The target is maltose O-acetyltransferase, and the binder is a nanobody; residues are numbered sequentially along each chain shown.

Target sequence: MIQPPFFCDYGYNIHAGPGVFMNFNCVILDVCPVYIGAGTMFGPAVQVLTATHPIDAAERARGPEYAKPIRIGRDCWIGGAAIIQPGVTIGDRCIVGAGAVVTKDVPDDTIVVGNPARPLVK
Starting nanobody: QVQLQESGGGLVQAGGSLRLSCAASEHIFGIILLGWFRQAPGKEREFVAAIEGSDGSTYYADSVKGRFTISRDNAKRTQYLQMSSLKPEDTAVYYCAAWAAVEESEYVRAKRYWGQGTQVTVSS

This is the structural model for those sequences.
């Protein structure tokens, strides 16, 4: 279930399992496939970004869009305003803190927070 | 082990009300989100309502907005789903769930707890 407004590139590259909930203002750039496991919930304004541009200025000027698929496991909570970057795999039963910028894979049963997101420690 | 137990389900006439309760067997520290899901026979499990542990922000499925209210009582380790203006379409098994940040040794881990479910039947 998706609360409007919701924004995506194509829509047909978004593969969500049963019971997925997305709050208002979520954005999924599905230039490549995005997989979201069953029961995963998104807070408001979560951005799932399969696309990026090269850091190198000459490469960027040539214009090709770089995209990598994103996978989010089952039964996760993705906090509001979190950003999931291209090519990231988030495991099952994870928690992504609000506003976190996830740049690397997240193992099952892990909480990540911050920018760049890191596992929460005591 | 922490276990969640729902109560308050039953048979009710359309237009009626019920309050579901979800109690934890032990105090759950670090609650990030509390929620309710439901599953009707032959259908997929669907989201109903959630409340954030930090600031109490609430979220509702469109099908229940304005009719259901989620709340919690931290002192009693209990969350509630007040259901009003019930419809036959609300007939389902209702499950409560919790997402928590749990300290294990030197690490903090994500944990998700589920209740066992309580039946709600709304007759026409």

Everything reported here, structures and outcomes alike, is computed by a model, and nothing has been measured at the bench.

The first step joins two edits in the binder's CDR3 loop, Tyr107→Asp + Ala110→His. In the starting design, the reference for now, Tyr107 only grazes the target's Lys122. Ala110 sits against the target's Cys94, Ile95 and Asp109, and its backbone hydrogen-bonds to the backbone of Asp109. The double variant ranks far lower than the reference, which stays unchanged. The model no longer places either new residue with confidence, so there are no new contacts to read. One likely reason is size: histidine is much bulkier than the alanine it replaces in a close contact. The pair cannot tell us how much each edit contributes.

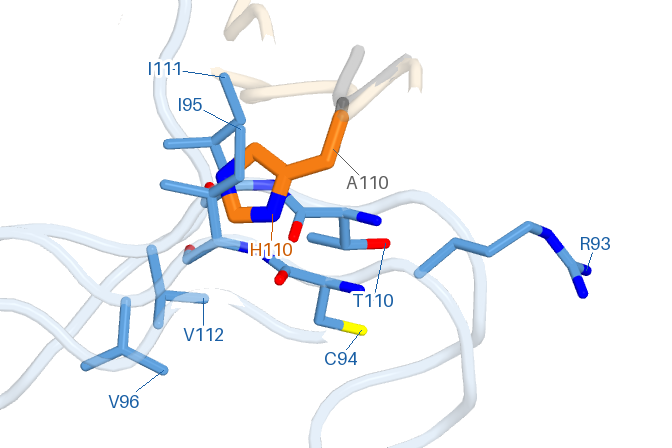
Ala110→His laid onto the earlier design's pose, near target residues Cys94, Ile95 and Ile111; the old side chain is gray, the new one orange and the target blue. Throughout, dashed lines are the polar contacts of just the one model drawn; the text follows the consensus of the predictions, so the two can differ.

The next step is a single edit in CDR1, Leu33→Gly. The leucine rests on the target's Met41 and Trp77, and glycine has no side chain to do the same. The variant is expected to be a stronger binder, so Gly33 enters the reference. Gly33 itself now makes only slight contact with Trp77, while the binder's Ile32 and Ala50 both reach that tryptophan and Val108 meets the target's Val121. Perhaps removing the leucine's bulk gives these neighbors room, though the contacts alone do not settle it.

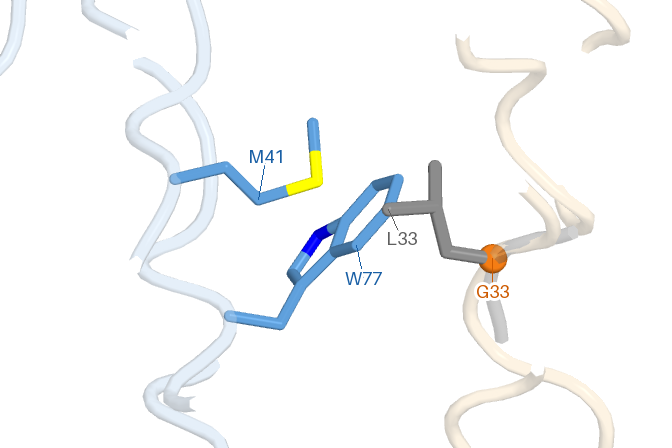
Leu33→Gly in CDR1, beside target residues Met41 and Trp77.

Four edits now arrive together: Ile32→Val + Ala50→Gln + Ser105→Ile + Glu106→Asp. In the reference, Ile32 lies on the target's Trp77 and Ile95, and Ala50, in CDR2, on Met41 and Trp77. Ser105 and Glu106, both in CDR3, have only light contact with Lys122. The combination is predicted to diminish binding severely, and the reference is kept. No trustworthy placement remains for the four new residues. A plausible contributor is glutamine, larger and more polar than the alanine that met two nonpolar target side chains, but the step does not isolate it.

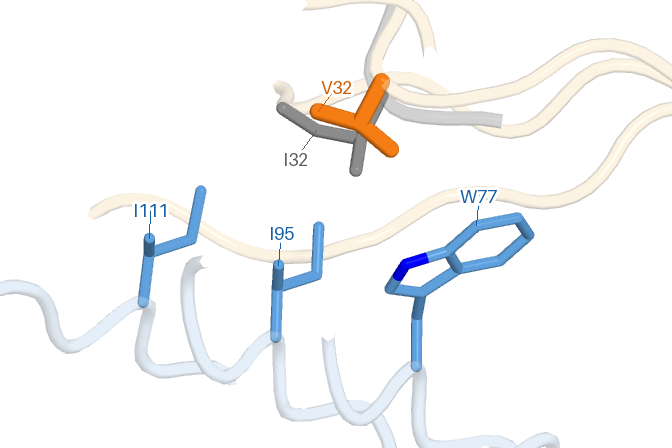
Ile32→Val in CDR1, beside target residues Trp77, Ile95 and Ile111.

Step four pairs Ser54→Ile in CDR2 with Arg112→Val in CDR3. Ser54 has no steady contact with the target. Arg112 lies against the target's Asp75 and forms a salt bridge with it. The modelled interaction gets much stronger, and both edits are carried forward. Ile54 still has no steady contact, whereas Val112 now rests on the target's Arg93, and the binder's Trp114 gains contact with Asp75. A salt bridge is lost, yet the ranking rises; one possible reason is that an uncharged residue sits more easily beside the positively charged Arg93. The share owed to Ile54 is unknown.

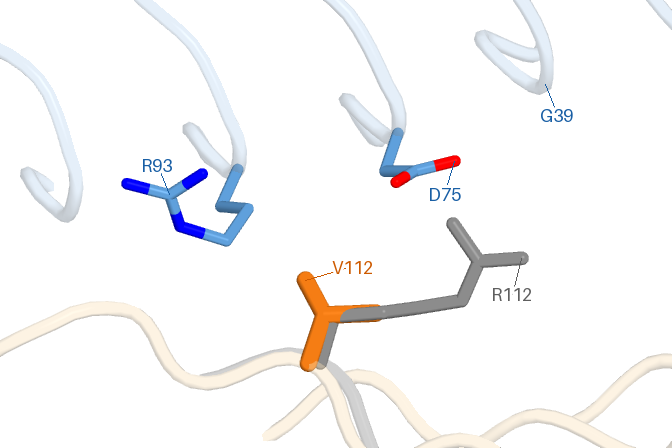
Arg112→Val in CDR3, beside target residues Gly39, Asp75 and Arg93.

Two more CDR3 edits follow, Trp99→Leu + Arg109→Val. Trp99 lies against the target's Trp77 and Ile95, and its side chain hydrogen-bonds to the backbone of Asp75. Arg109 forms a salt bridge with the target's Asp109. This version ranks far lower, leaving the reference as it was. The model loses confidence in where both replacements sit. Leucine and valine are nonpolar, so neither side chain can replace the hydrogen bond or the salt bridge, which may explain the drop. Which loss matters more remains open.

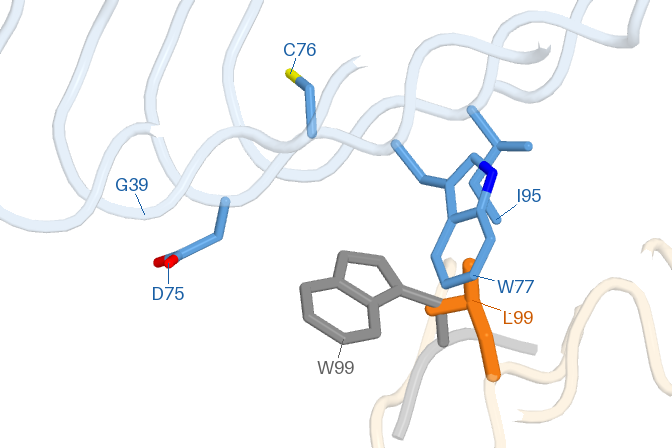
Trp99→Leu in CDR3, beside target residues Asp75, Trp77 and Ile95.

The following step spans all three loops: Ile32→Tyr + Asp55→Gly + Ala100→Pro + Val112→Leu. Ile32 covers the target's Trp77 and Ile95, Asp55 in CDR2 has no steady contact, Ala100 brushes Ile95, and Val112 rests on Arg93. The group is expected to be a far weaker binder, and none of it is retained. The new residues have no dependable position in the model. Proline restricts the backbone and could disturb CDR3, but with four changes at once that is only one candidate.

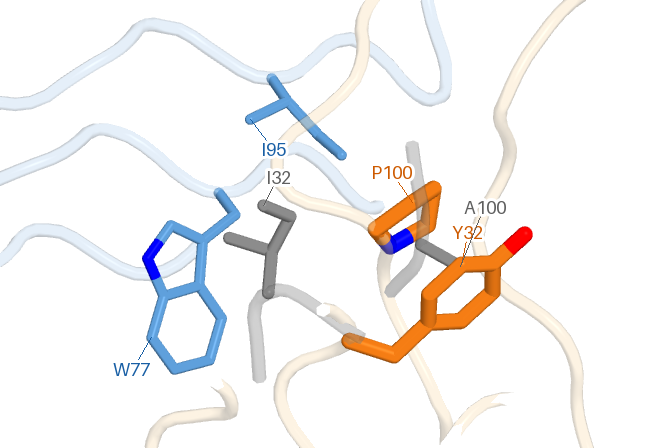
Ile32→Tyr and Ala100→Pro laid onto the earlier design's pose, beside target residues Trp77 and Ile95.

Another four-part step reads Ile32→Gly + Gly33→Ser + Ala101→Pro + Arg109→Met. Ile32 again covers Trp77 and Ile95 of the target, and Gly33 touches Trp77 lightly. Ala101 has slight contact with Ile95 and Ile111, while Arg109 keeps its salt bridge with Asp109. Predicted binding falls sharply, and the reference stands. No new contact can be read with confidence. The set removes a nonpolar side chain at 32 and a positive charge at 109, either of which could weaken the interface; the individual effects are not separated.

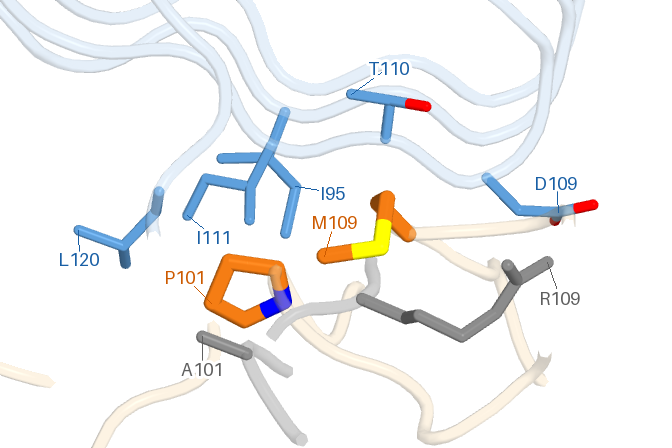
Arg109→Met and Ala101→Pro laid onto the earlier design's pose, near target residues Ile95, Asp109 and Ile111.

Step eight trims four CDR3 side chains: Glu103→Asp + Val108→Ala + Ala110→Gly + Val112→Gly. Glu103 forms a salt bridge with the target's Lys122. Val108 lies among Ile111, Leu120, Val121 and Lys122, Ala110 meets the stretch from Cys94 to Ile95 and from Asp109 to Ile111, and Val112 touches Arg93. The result ranks far lower than the reference, which remains in place. The modelled pose is no longer reliable at any of the four positions. The likely reason is a shared loss of nonpolar surface, though no single edit can be blamed.

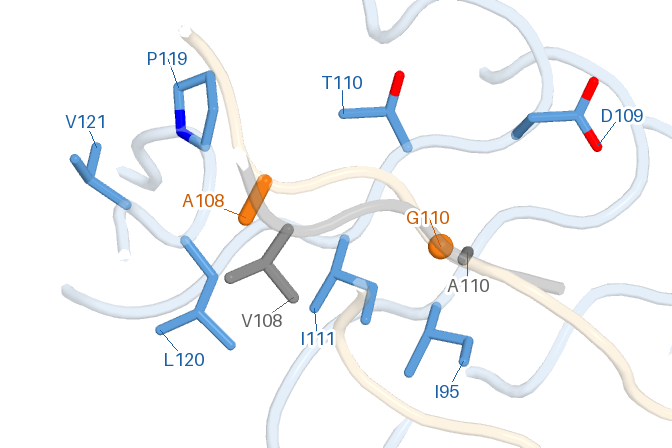
Ala110→Gly and Val108→Ala in CDR3, near target residues Ile95, Ile111, Leu120 and Val121.

CDR1, CDR2 and CDR3 all change in the next step: Ile32→Val + Gly33→Ile + Gly53→Trp + Ser105→Gly. Ile32 touches the target's Trp77 and Ile95, Gly33 has faint contact with Trp77, Gly53 has no steady contact, and Ser105 grazes Lys122. The combination is predicted to boost binding, and all four edits join the reference. Val32 keeps Ile95 but gives up Trp77, while Ile33 now covers both Met41 and Trp77. Trp53 has no steady contact, Gly105 still only grazes Lys122, and the binder's Trp99 adds contact with Asp75. Ile33's new nonpolar contacts probably help, but the gain belongs to the group.

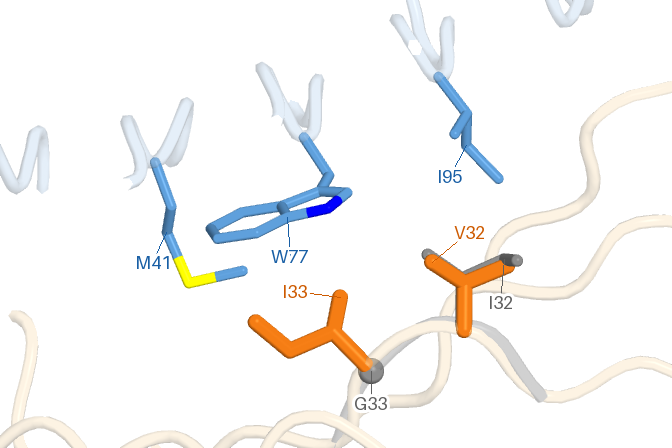
Ile32→Val and Gly33→Ile in CDR1, beside target residues Met41, Trp77 and Ile95.

A lone CDR3 edit comes next, Tyr107→Ser. The tyrosine lies on the target's Val121. Here the ranking is essentially level with the reference, so Tyr107 stays. Ser107 has only a faint contact with Lys122. Ala110 gains contact with the target's Ile111, while Val108 loses its backbone hydrogen bond to the backbone of Leu120. Those shifts may roughly offset each other, which suggests that tyrosine's large ring is not essential here.

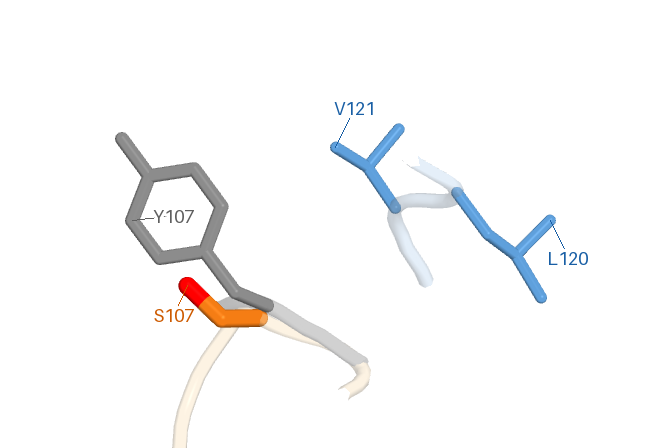
Tyr107→Ser in CDR3, beside target residues Leu120 and Val121.

The step after that combines Ile33→Asp + Glu52→Lys + Tyr59→Gly + Arg109→Met. Ile33 covers the target's Met41 and Trp77, and Glu52, in CDR2, also lies on Trp77. Tyr59 reaches Phe21 and Asn23, while Arg109 now has only light contact with Asp109 and Ile111. The modelled interaction becomes far weaker, and the reference is unchanged. The replacements cannot be placed confidently. Aspartate puts a charge where isoleucine met nonpolar surface, a probable cost, although the other three edits may also contribute.

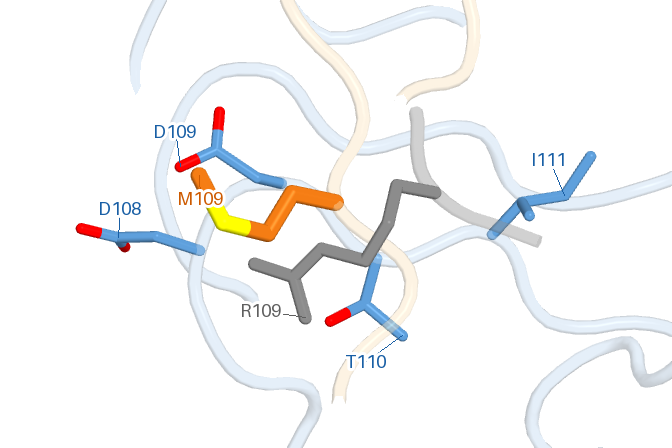
Arg109→Met laid onto the earlier design's pose, beside target residues Asp108, Asp109, Thr110 and Ile111.

Two edits make up step twelve, Glu52→Tyr + Arg109→Lys. Glu52 rests against the target's Trp77, and Arg109 lightly meets Asp109 and Ile111. The pair ranks far lower, so neither edit is kept. This time the new contacts are visible: Tyr52 stays on Trp77 and adds a hydrogen bond to it, while Lys109 makes light contact with Asp108, Asp109 and Ile111. Elsewhere, Ile33 loses Met41, Tyr59 loses Phe21, and Arg45 loses its backbone hydrogen bond to Gly19. Other contacts appear, so the tally does not account for so large a fall.

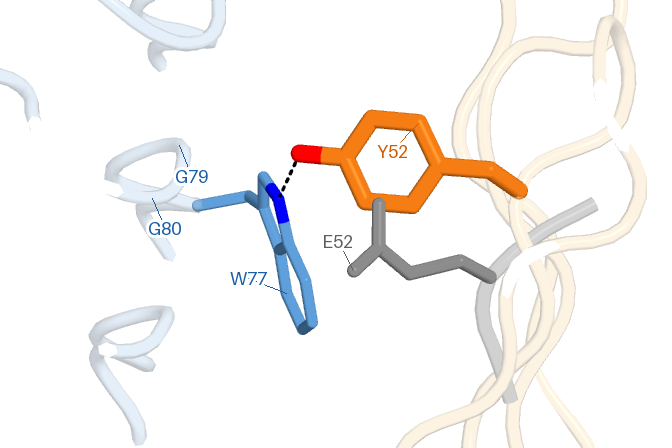
Glu52→Tyr in CDR2, beside target residues Trp77, Gly79 and Gly80.

CDR3 then takes Gly105→Leu + Val108→Leu. Gly105 has slight contact with the target's Lys122. Val108 fits among Ile111, Leu120, Val121 and Lys122, and its backbone hydrogen-bonds to that of Leu120. The pair is expected to be a weaker binder, a plain but not drastic drop, and the reference holds. Leu105 gains a backbone hydrogen bond to Lys122. Leu108 keeps the one to Leu120 but loses contact with Ile111 and Val121. The larger leucine may fit less well at 108, though Leu105 could share the cost.

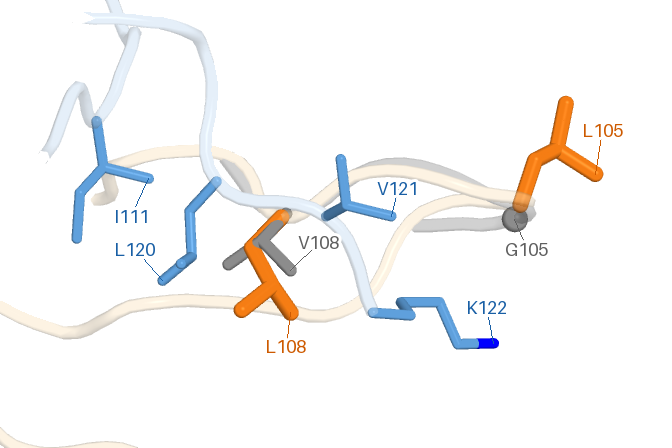
Val108→Leu and Gly105→Leu in CDR3, beside target residues Ile111, Leu120, Val121 and Lys122.

Next come Ala101→Val + Tyr107→Thr + Ala110→Arg + Val112→Met, again all in CDR3. Ala101 brushes the target's Ile95 and Ile111, and Tyr107 lies on Val121. Ala110 touches Cys94, Ile95, Asp109 and Thr110, with its backbone bond to Asp109, and Val112 meets Arg93. Predicted binding drops steeply, and the reference is retained. None of the four new residues has a convincing placement. Arginine's length and charge at 110 are a likely problem beside nonpolar Ile95, but the grouping leaves this unproven.

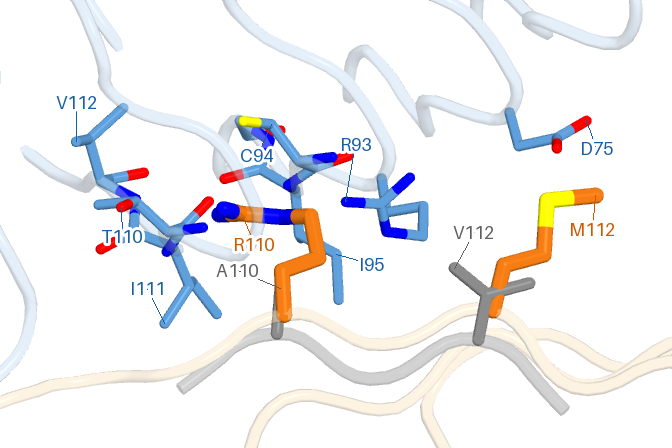
Ala110→Arg and Val112→Met laid onto the earlier design's pose, near target residues Asp75, Arg93, Cys94 and Ile95.

A single edit, Val112→Trp, follows near the end of CDR3. The valine rests on the target's Arg93. The variant ranks far lower, and Val112 is kept. The model offers no confident position for Trp112. Since nothing else changes, the fall belongs to this edit, and tryptophan's much greater size is the probable cause.

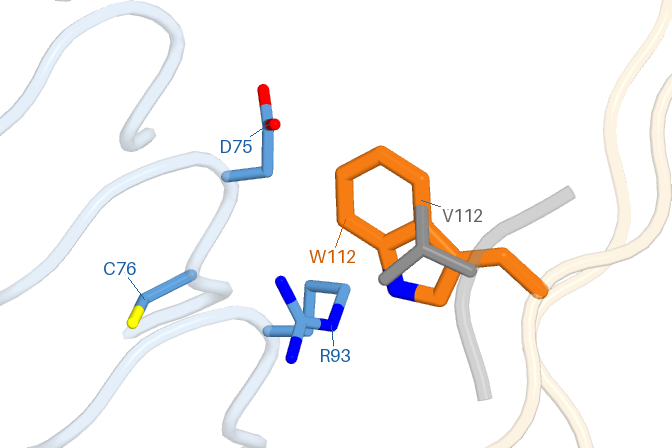
Val112→Trp in CDR3, beside target residues Asp75, Cys76 and Arg93.

Then Ala110→Lys is tried alone. The alanine touches the target's Cys94, Ile95, Asp109 and Thr110, and its backbone hydrogen-bonds to that of Asp109. Binding is predicted to be far weaker, so the alanine remains. Lys110 has no confident placement. The long, charged side chain probably does not suit a site occupied by a small nonpolar one, even with the negative Asp109 nearby.

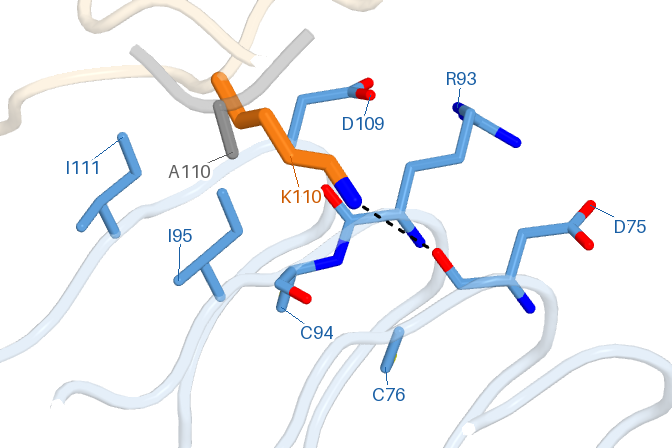
Ala110→Lys in CDR3, near target residues Arg93, Cys94, Ile95 and Asp109.

The best design overall is therefore the reference from step nine. It carries Ile32→Val, Leu33→Ile, Gly53→Trp, Ser54→Ile, Ser105→Gly and Arg112→Val relative to the start, and it ranks far higher than the start, with a confidently modelled interface.

Final nanobody: QVQLQESGGGLVQAGGSLRLSCAASEHIFGIVILGWFRQAPGKEREFVAAIEWIDGSTYYADSVKGRFTISRDNAKRTQYLQMSSLKPEDTAVYYCAAWAAVEEGEYVRAKVYWGQGTQVTVSS

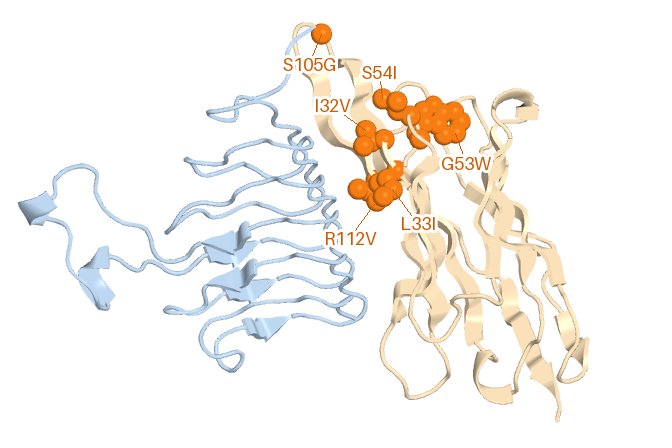
The whole final complex, with the target pale blue, the binder pale orange and the side chains that differ from the start shown as orange spheres.

Taken together, the predictions favor a binder that covers the target's Met41, Trp77 and Ile95 with nonpolar side chains. Valine at 32 and isoleucine at 33 serve in the best design, though glycine at 33 also beat the original leucine, so more bulk is not automatically better. Trp99 joins this patch and hydrogen-bonds to the backbone of Asp75; its only replacement, leucine, failed alongside another edit, so keeping it is prudent rather than proven.

Position 110 calls for a small side chain. Lysine alone is strongly disfavored, and histidine, arginine and even glycine appear only in losing groups, which makes alanine the safest choice. Position 112, beside the target's Arg93, favors valine: tryptophan fails alone, while leucine, methionine and glycine fail only in company. At 108, valine suits the nonpolar stretch around Leu120 and Val121, with alanine and leucine both appearing in weaker combinations. Position 107 is more forgiving, since serine matches tyrosine.

Arg109 and Glu52 deserve caution, because every group that changes either one ranks far lower, yet neither is tested alone. Arg45, never edited, keeps a salt bridge with Asp75 and is sensibly left in place. The main things to avoid are bulk or charge at 110, a large aromatic at 112, and many simultaneous changes in CDR3, which hide the cause when a design fails.